Reading a nanobody interface, one mutation at a time

Target, a CDI immunity protein domain-containing protein from Acinetobacter (possibly one domain of it): MMQYMIEWLRNNRNDILQKYPEADPELSFFMDYFVTCTGGYTFIDILKNAIRSEGYSLQETSTYLLMNSVVDEGHVVDSAEFYFYDELDGKVPFEVFASVLELIALAYAEYNPEDNGQIIDLIPRLKRVFGI
Starting binder, a nanobody: QVQLVESGGGSVQAGGSLRLSCAASGVTNPIYYMGWFRQAPGKQREFVAAIKEYRGKAYYADSVKGRFTITRDNAKNTMYLQMDSLKPEDTAVYYCNANGPDDNGEPQDYWGQGTQVTVSS

A model of the two together, with the target as the first chain:
Amino acid sequence: MMQYMIEWLRNNRNDILQKYPEADPELSFFMDYFVTCTGGYTFIDILKNAIRSEGYSLQETSTYLLMNSVVDEGHVVDSAEFYFYDELDGKVPFEVFASVLELIALAYAEYNPEDNGQIIDLIPRLKRVFGI
Amino acid sequence: QVQLVESGGGSVQAGGSLRLSCAASGVTNPIYYMGWFRQAPGKQREFVAAIKEYRGKAYYADSVKGRFTITRDNAKNTMYLQMDSLKPEDTAVYYCNANGPDDNGEPQDYWGQGTQVTVSS
Repeated sequence: MMQYMIEWLRNNRNDILQKYPEADPELSFFMDYFVTCTGGYTFIDILKNAIRSEGYSLQETSTYLLMNSVVDEGHVVDSAEFYFYDELDGKVPFEVFASVLELIALAYAEYNPEDNGQIIDLIPRLKRVFGI
Repeated sequence: QVQLVESGGGSVQAGGSLRLSCAASGVTNPIYYMGWFRQAPGKQREFVAAIKEYRGKAYYADSVKGRFTITRDNAKNTMYLQMDSLKPEDTAVYYCNANGPDDNGEPQDYWGQGTQVTVSS
């Protein structure tokens, strides 16, 4: 249970949305991740997937798609697409997705010092992939 | 430990309405999301609608959009599904579902026992 990340998201949501109004579906997804994650993909794995432009899915409930996610023919993923039980929650421009993910990653690294080195190494790669 | 009790099921003619309720008891920590699933005989359980604690966001399966409305009263830990313009294909057992921490803080899925909805032609 990532209790301090849950509180960080609650305390920072409004400030993030003032700067990045489109990011609401992304913040909703990461709230789902921190309240439900008990042994699936680590936060490091999420960053690695994003660097490959691959989405992530929480046990068939919350999902997002990035450019390299596997989709039906004719479906172009040109923004991060967020779903809850297959219902589209919203789309987040890729540069917004990455900027907000960087904010979440820096907070995560502060609260999880054992992961700090890996996260700090991954952030420049994330930014390069998304042009931020 | 969270327990879910559904009510409001029954029989109705096509075009009619029903309102389902799901009351959560044993709630010591906030429930993260609640929803409704349904299962018709011989079919897999399918998602119907859900509502999150996060900003009260509501989600609907395509098959019920515009006809069903989910709401939540957080003070009562109770969720409602207003079902309008009912069709025979809505006939199923409807299950309340919730996700939230157990008494030890570990995330759990909770399920009600189900309530029958029958829509006649």

All the structures and binding results below are computed, and none has been measured. Residues are numbered sequentially along each chain as shown, not by an antibody scheme.

Q: The first working design is the starting nanobody. Does its Y59I variant bind the target less well, by prediction?

A: No, about equally well, so the working design stays as it was. Y59 sits in CDR2, where it packs on the target's F84, E87 and D89 and hydrogen-bonds to D89. I59 keeps the packing on F84 and D89 but has no polar group to replace the hydrogen bond. Elsewhere the binder's K57 loses its salt bridge with the target's D89, while the binder's Y33 gains packing and a hydrogen bond at the target's Y85. Isoleucine is still a sizeable nonpolar side chain, which may be why the losses and gains roughly cancel.

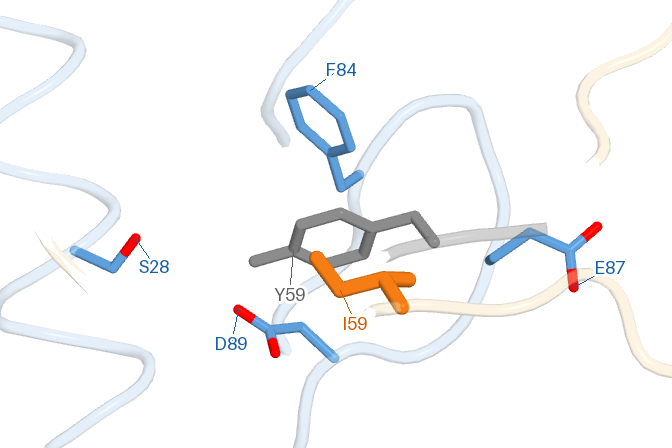
Close-up of Y59I, with the old side chain in gray, the new one in orange and the target's S28, F84, E87 and D89 in blue. Each close-up shows one of several predicted models, with close polar atoms joined by dashes; the discussion ignores those that don't recur across predictions.

Q: Would you expect P107A to help this binder engage the target?

A: Yes, the prediction is better binding, and A107 is carried forward. Position 107 is in CDR3, and both the old proline and the new alanine pack on the target's T36. The contact list therefore doesn't account for the gain. One possible reason is that alanine lacks proline's rigid ring, which could let the loop settle more easily.

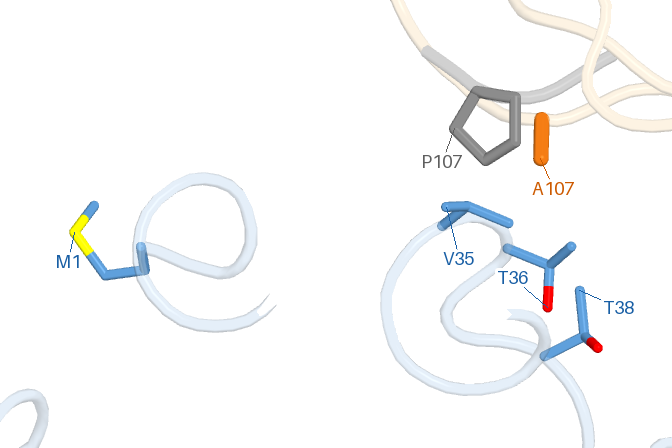
Close-up of P107A with the target's M1, V35, T36 and T38.

Q: What is the expected binding outcome of P101F, made on the working design that now carries A107?

A: Probably much weaker binding, so P101 stays. This CDR3 proline makes no steady contact with the target. F101 does make contact, packing on the target's Q3 and I6, and the binder's Y32 also picks up packing on I6 and a hydrogen bond to R10. The added contacts don't explain the fall. Phenylalanine is far bulkier than proline, so it may cost the loop more than its new contacts return.

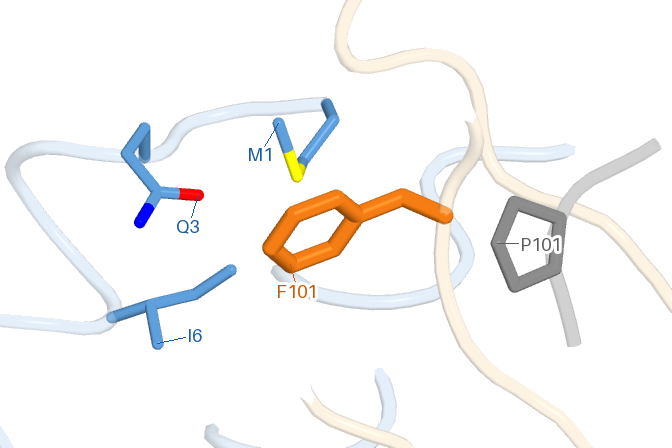
Close-up of P101F with the target's M1, Q3 and I6.

Q: In what direction, if any, would Y33D, Y54L and A107P together move predicted binding?

A: Downward, and by a lot; none of the three is kept. In the working design, Y33 in CDR1 packs on the target's F84 and Y85. Y54 in CDR2 packs on R13, L27, S28 and M31 and hydrogen-bonds to D24, while A107 packs on T36. The model can't place the triple variant with confidence, so its new contacts can't be read. D33 would put a negative charge where an aromatic ring had met two others, a likely handicap, but this round can't divide the blame among the three mutations.

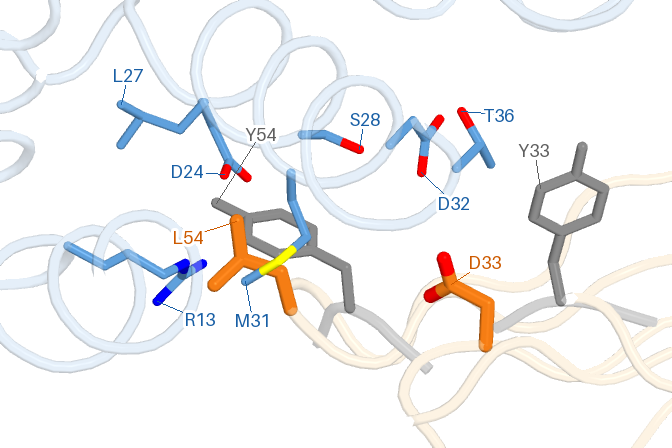
Close-up of Y54L and Y33D with the target's R13, D24, L27, S28, M31, D32 and T36.

Q: Should I prioritize D109R when choosing which binders to make?

A: No, deprioritize it; predicted binding falls, and D109 stays. This CDR3 aspartate has no steady contact with the target, whereas R109 forms a salt bridge with the target's E60. Opposite charges pair as they should, yet the design does worse. The contacts don't show why, and the round is a reminder that a new salt bridge isn't always a net gain.

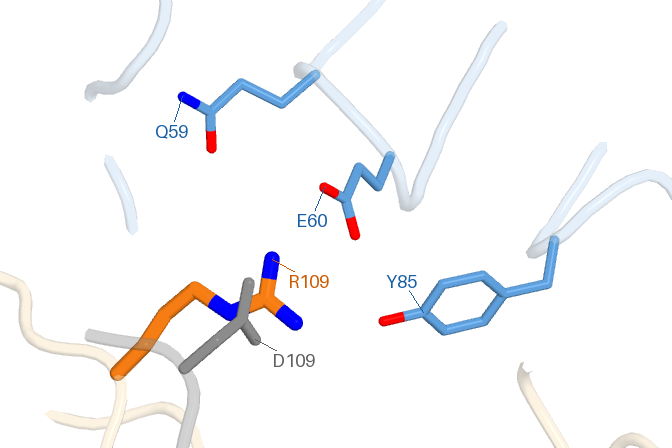
Close-up of D109R with the target's Q59, E60 and Y85.

Q: In which direction do Y54T, Y59V and N99L, made together, push predicted binding?

A: Sharply downward, so the working design is unchanged. Before the change, Y54 covers the target's R13, L27, S28 and M31 and hydrogen-bonds to D24. Y59 packs on F84, E87 and D89 and hydrogen-bonds to D89, while N99 in CDR3 only grazes T36. The variant has no trustworthy predicted pose, so nothing can be said about its contacts. Threonine is probably too small to cover what the tyrosine at 54 covered, though the three mutations can't be separated here.

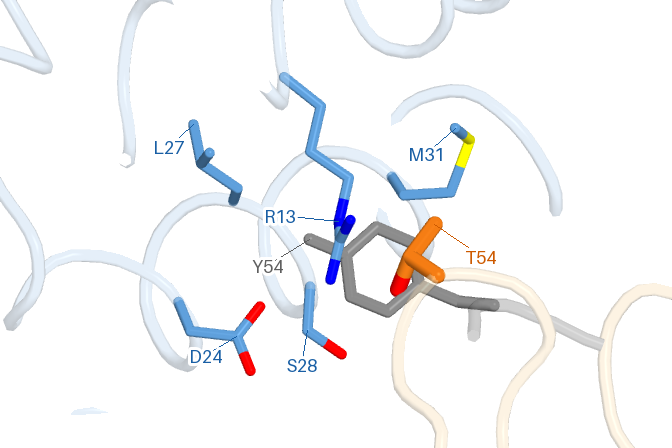
Close-up of Y54T with the target's R13, D24, L27, S28 and M31.

Q: Does the N97L variant bind the target less well than the working design, by prediction?

A: No, it binds better, and L97 joins A107 in the working design. Position 97 is in CDR3, and both asparagine and leucine make only slight contact with the target's Y85. The one listed gain is a hydrogen bond between the binder's Y33 and that same Y85. Leucine is nonpolar, so it may simply be more at ease than asparagine beside an aromatic ring.

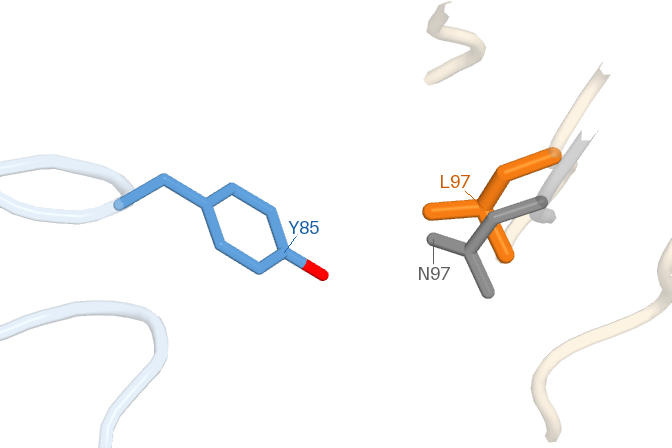
Close-up of N97L with the target's Y85.

Q: Would you expect Y54S, Y59L and A107G together to help this binder engage the target?

A: No, they should hinder it badly, and all three are dropped. Y54 is still packing on the target's R13, L27, S28 and M31 with a hydrogen bond to D24. Y59 packs on F84 and D89 and hydrogen-bonds to D89, and A107 packs on T36. Once again the variant's pose is too uncertain to read. Serine leaves little side chain to cover the helix residues around 54, which may contribute, but the round doesn't isolate it.

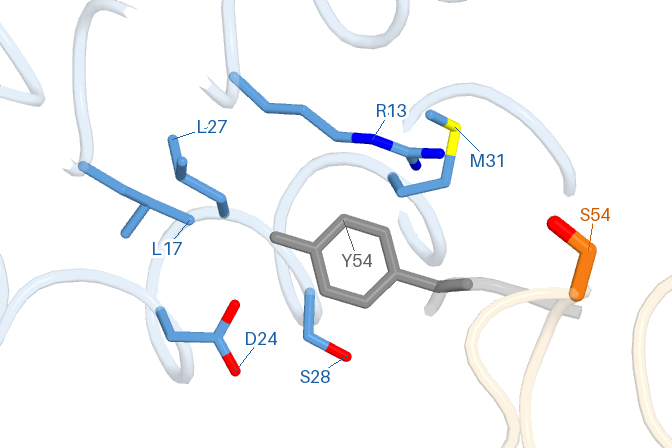
Close-up of Y54S, the variant laid onto the earlier design's pose, with the target's R13, L17, D24, L27, S28 and M31.

Q: What is the expected binding outcome of Y33H, Y54F and R55D made together?

A: Probably improved binding, so all three are carried forward. H33 keeps what Y33 had, packing on the target's F84 and Y85 and a hydrogen bond to Y85. F54 gives up the hydrogen bond to D24 but now packs on L9 and R10 as well as R13, L27, S28 and M31. At 55, also in CDR2, a salt bridge with the target's D24 becomes two like charges close together, which looks unfavorable. The wider packing of F54 may outweigh that, but the gain belongs to the trio, not to any one member.

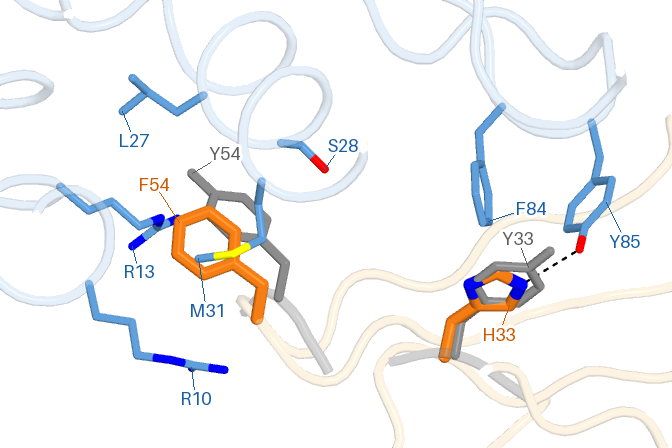
Close-up of Y54F and Y33H with the target's R10, R13, L27, S28, M31, F84 and Y85.

Q: In what direction, if any, would P101F move predicted binding, now that the working design carries H33, F54, D55, L97 and A107?

A: Downward, again by a lot, and P101 stays. F101 packs on the target's M1, V35 and T36, where proline had no steady contact, but the whole pose shifts. H33 leaves the target's Y85 and hydrogen-bonds to D32 instead, and the binder's E53 loses its salt bridge with R10. The binder's A50 gains packing on F84. The likeliest reading is that the bulky ring finds a place only by disturbing better contacts.

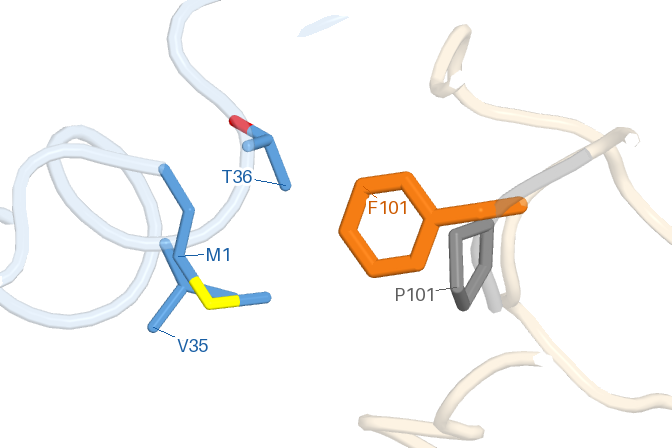
Close-up of P101F, the old binder laid onto the new pose, with the target's M1, V35 and T36.

Q: Should I prioritize L97N, which restores the original residue, when choosing which binders to make?

A: No, deprioritize it; predicted binding falls, and L97 stays. The direct contact with the target's Y85 is slight either way. With N97, however, H33 loses its hydrogen bond to Y85 and the binder's F47 loses its packing on E87, while Y59 gains packing on E87. Together with the earlier swap at this position, the result suggests that a nonpolar side chain suits the spot better than a polar one.

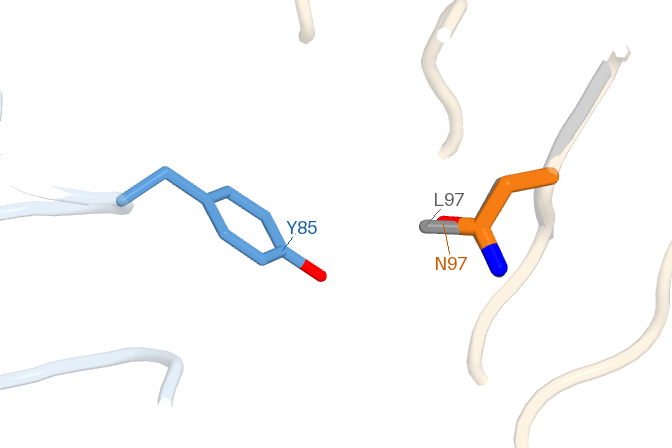
Close-up of L97N with the target's Y85.

Q: In which direction do Y59I, P101F and D109R, made together, push predicted binding?

A: Far downward, so none is kept. I59 packs on the target's F84, E87 and D89 but loses the hydrogen bond to D89. F101 packs on V35, and R109 hydrogen-bonds to T61. The pose shifts, and H33 again trades Y85 for a hydrogen bond to D32, while A50 packs on F84 and N99 hydrogen-bonds to Y85. P101F alone has already brought a large predicted fall on this design, so its bulk may be much of the trouble, but the shares of the other two remain unknown.

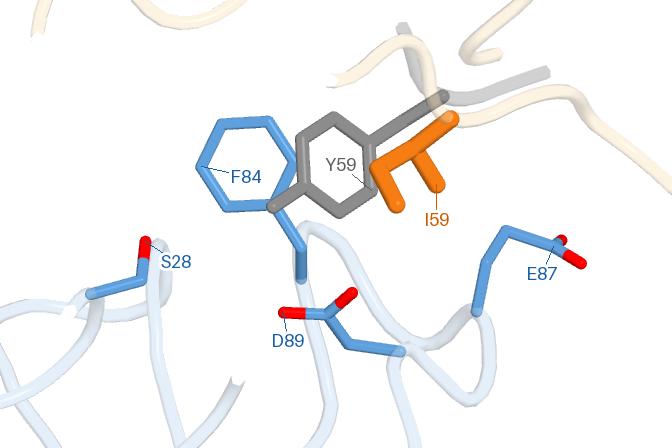
Close-up of Y59I with the target's S28, F84, E87 and D89.

Q: Does the D109R variant, with no other change, bind the target less well than the working design, by prediction?

A: Yes, far less well, and D109 stays. R109 forms a salt bridge with the target's E60, just as it did on the earlier design, where binding was also predicted to fall. No listed contact is lost, so the contacts leave the drop unexplained. What can be said is that the aspartate is preferred here even though it doesn't steadily touch the target.

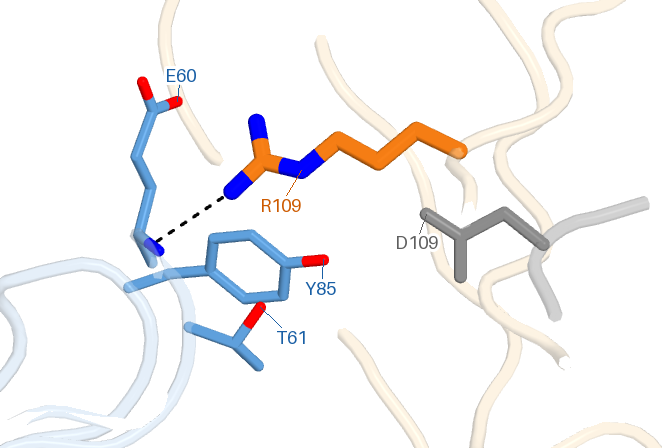
Close-up of D109R with the target's E60, T61 and Y85.

Q: Would you expect Y59G to help this binder engage the target?

A: No, it should hinder engagement severely, and Y59 stays. Tyrosine packs on the target's F84 and D89 and hydrogen-bonds to D89, whereas G59 only skims F84 and E87. The pose shifts, and both H33 and F37 lose their contact with Y85. New contacts from A50 to F84, K52 to D32 and D55 to S28 don't make up for it. Glycine has no side chain to fill the space, which is probably the heart of the problem.

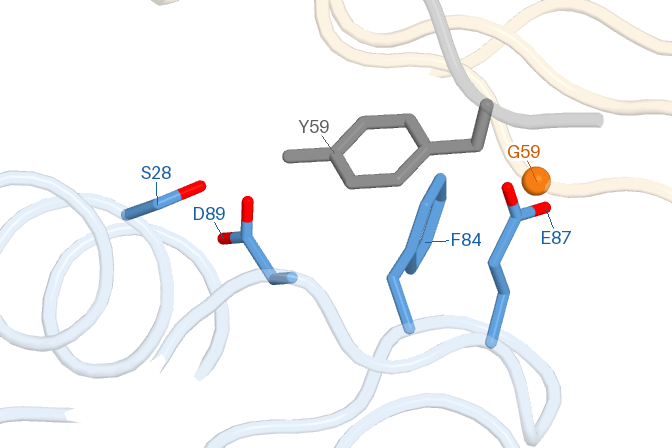
Close-up of Y59G with the target's S28, F84, E87 and D89.

Q: What is the expected binding outcome of P101F, A107P and D109R made together?

A: Probably much weaker binding, so the working design holds. P107 packs on the target's V35 and T36, which A107 only brushes, while F101 and R109 make just marginal contacts, with I6 and V35 and with Q59 and T61. The binder's Y32 gains packing on M31, and the backbone of Y60 hydrogen-bonds to E87. Against that, H33 loses Y85 and F47 loses E87. P101F and D109R are each predicted to be harmful alone, so the fall is no surprise, but the effect of A107P can't be singled out.

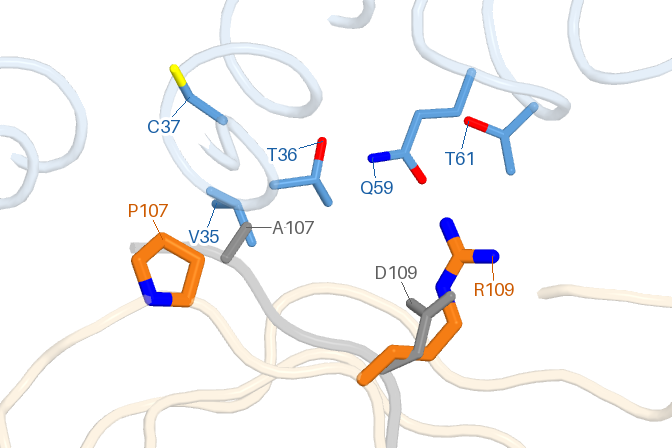
Close-up of A107P and D109R, the old binder laid onto the new pose, with the target's V35, T36, C37, Q59 and T61.

Q: In what direction, if any, would E53T, Y59K and A107N together move predicted binding?

A: Downward, by a large margin, and none is carried forward. E53, in CDR2, holds a salt bridge with the target's R10, which uncharged threonine can't replace. K59 packs on F84, E87 and D89, and its side chain hydrogen-bonds to the backbone of L88. N107 leaves V35 and T36 to pack on and hydrogen-bond to Q59. The pose shifts, with F54 losing L9 and D55 moving away from D24, while Y32 reaches T36, H33 reaches T61 and A50 reaches F84. The lost charge pair may matter, but the three mutations weren't tested apart.

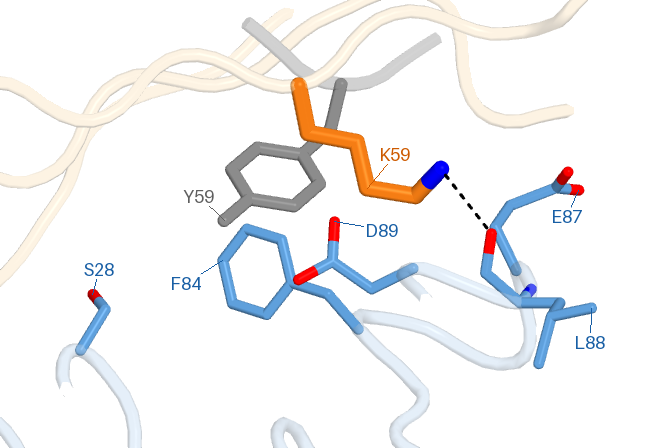
Close-up of Y59K with the target's S28, F84, E87, L88 and D89.

The best design overall is therefore the one carrying Y33H, Y54F, R55D, N97L and P107A, predicted to bind far better than the starting nanobody: QVQLVESGGGSVQAGGSLRLSCAASGVTNPIYHMGWFRQAPGKQREFVAAIKEFDGKAYYADSVKGRFTITRDNAKNTMYLQMDSLKPEDTAVYYCLANGPDDNGEAQDYWGQGTQVTVSS

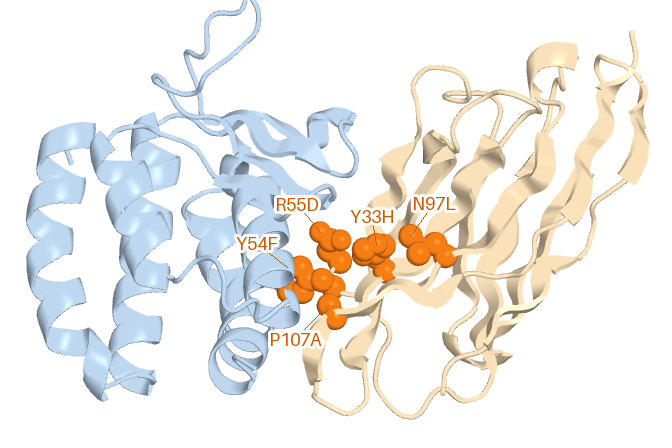
The whole final complex, target in pale blue and binder in pale orange, with the side chains that differ from the start as orange spheres.

What does this target want from a binder? The predictions favor a broad aromatic side chain at 54, lying over the target's L9, R10, R13, L27, S28 and M31. Threonine, serine and leucine there all appeared in failing variants, though always alongside other mutations. At 33, tyrosine or histidine can meet F84 and Y85; aspartate appeared only in a failing trio. Position 59 needs a side chain with some size. Tyrosine serves well against F84 and D89, isoleucine matched it on the starting design, and glycine fared far worse on its own.

Charge matters around the edges. In the final model E53 pairs with the target's R10, K52 with D32 and K57 with D89, so these are sensible to keep, although neither lysine was varied and E53 was changed only in a group. D55 sits near the target's D24 and came in with a winning trio, so its own value is unsettled.

In CDR3, the predictions favor leucine over asparagine at 97, in both directions of the swap, and alanine over proline at 107. They advise against phenylalanine at 101 and arginine at 109, each of which lowered predicted binding on two different designs despite making new contacts. A fresh contact is worth having only if the rest of the interface survives it.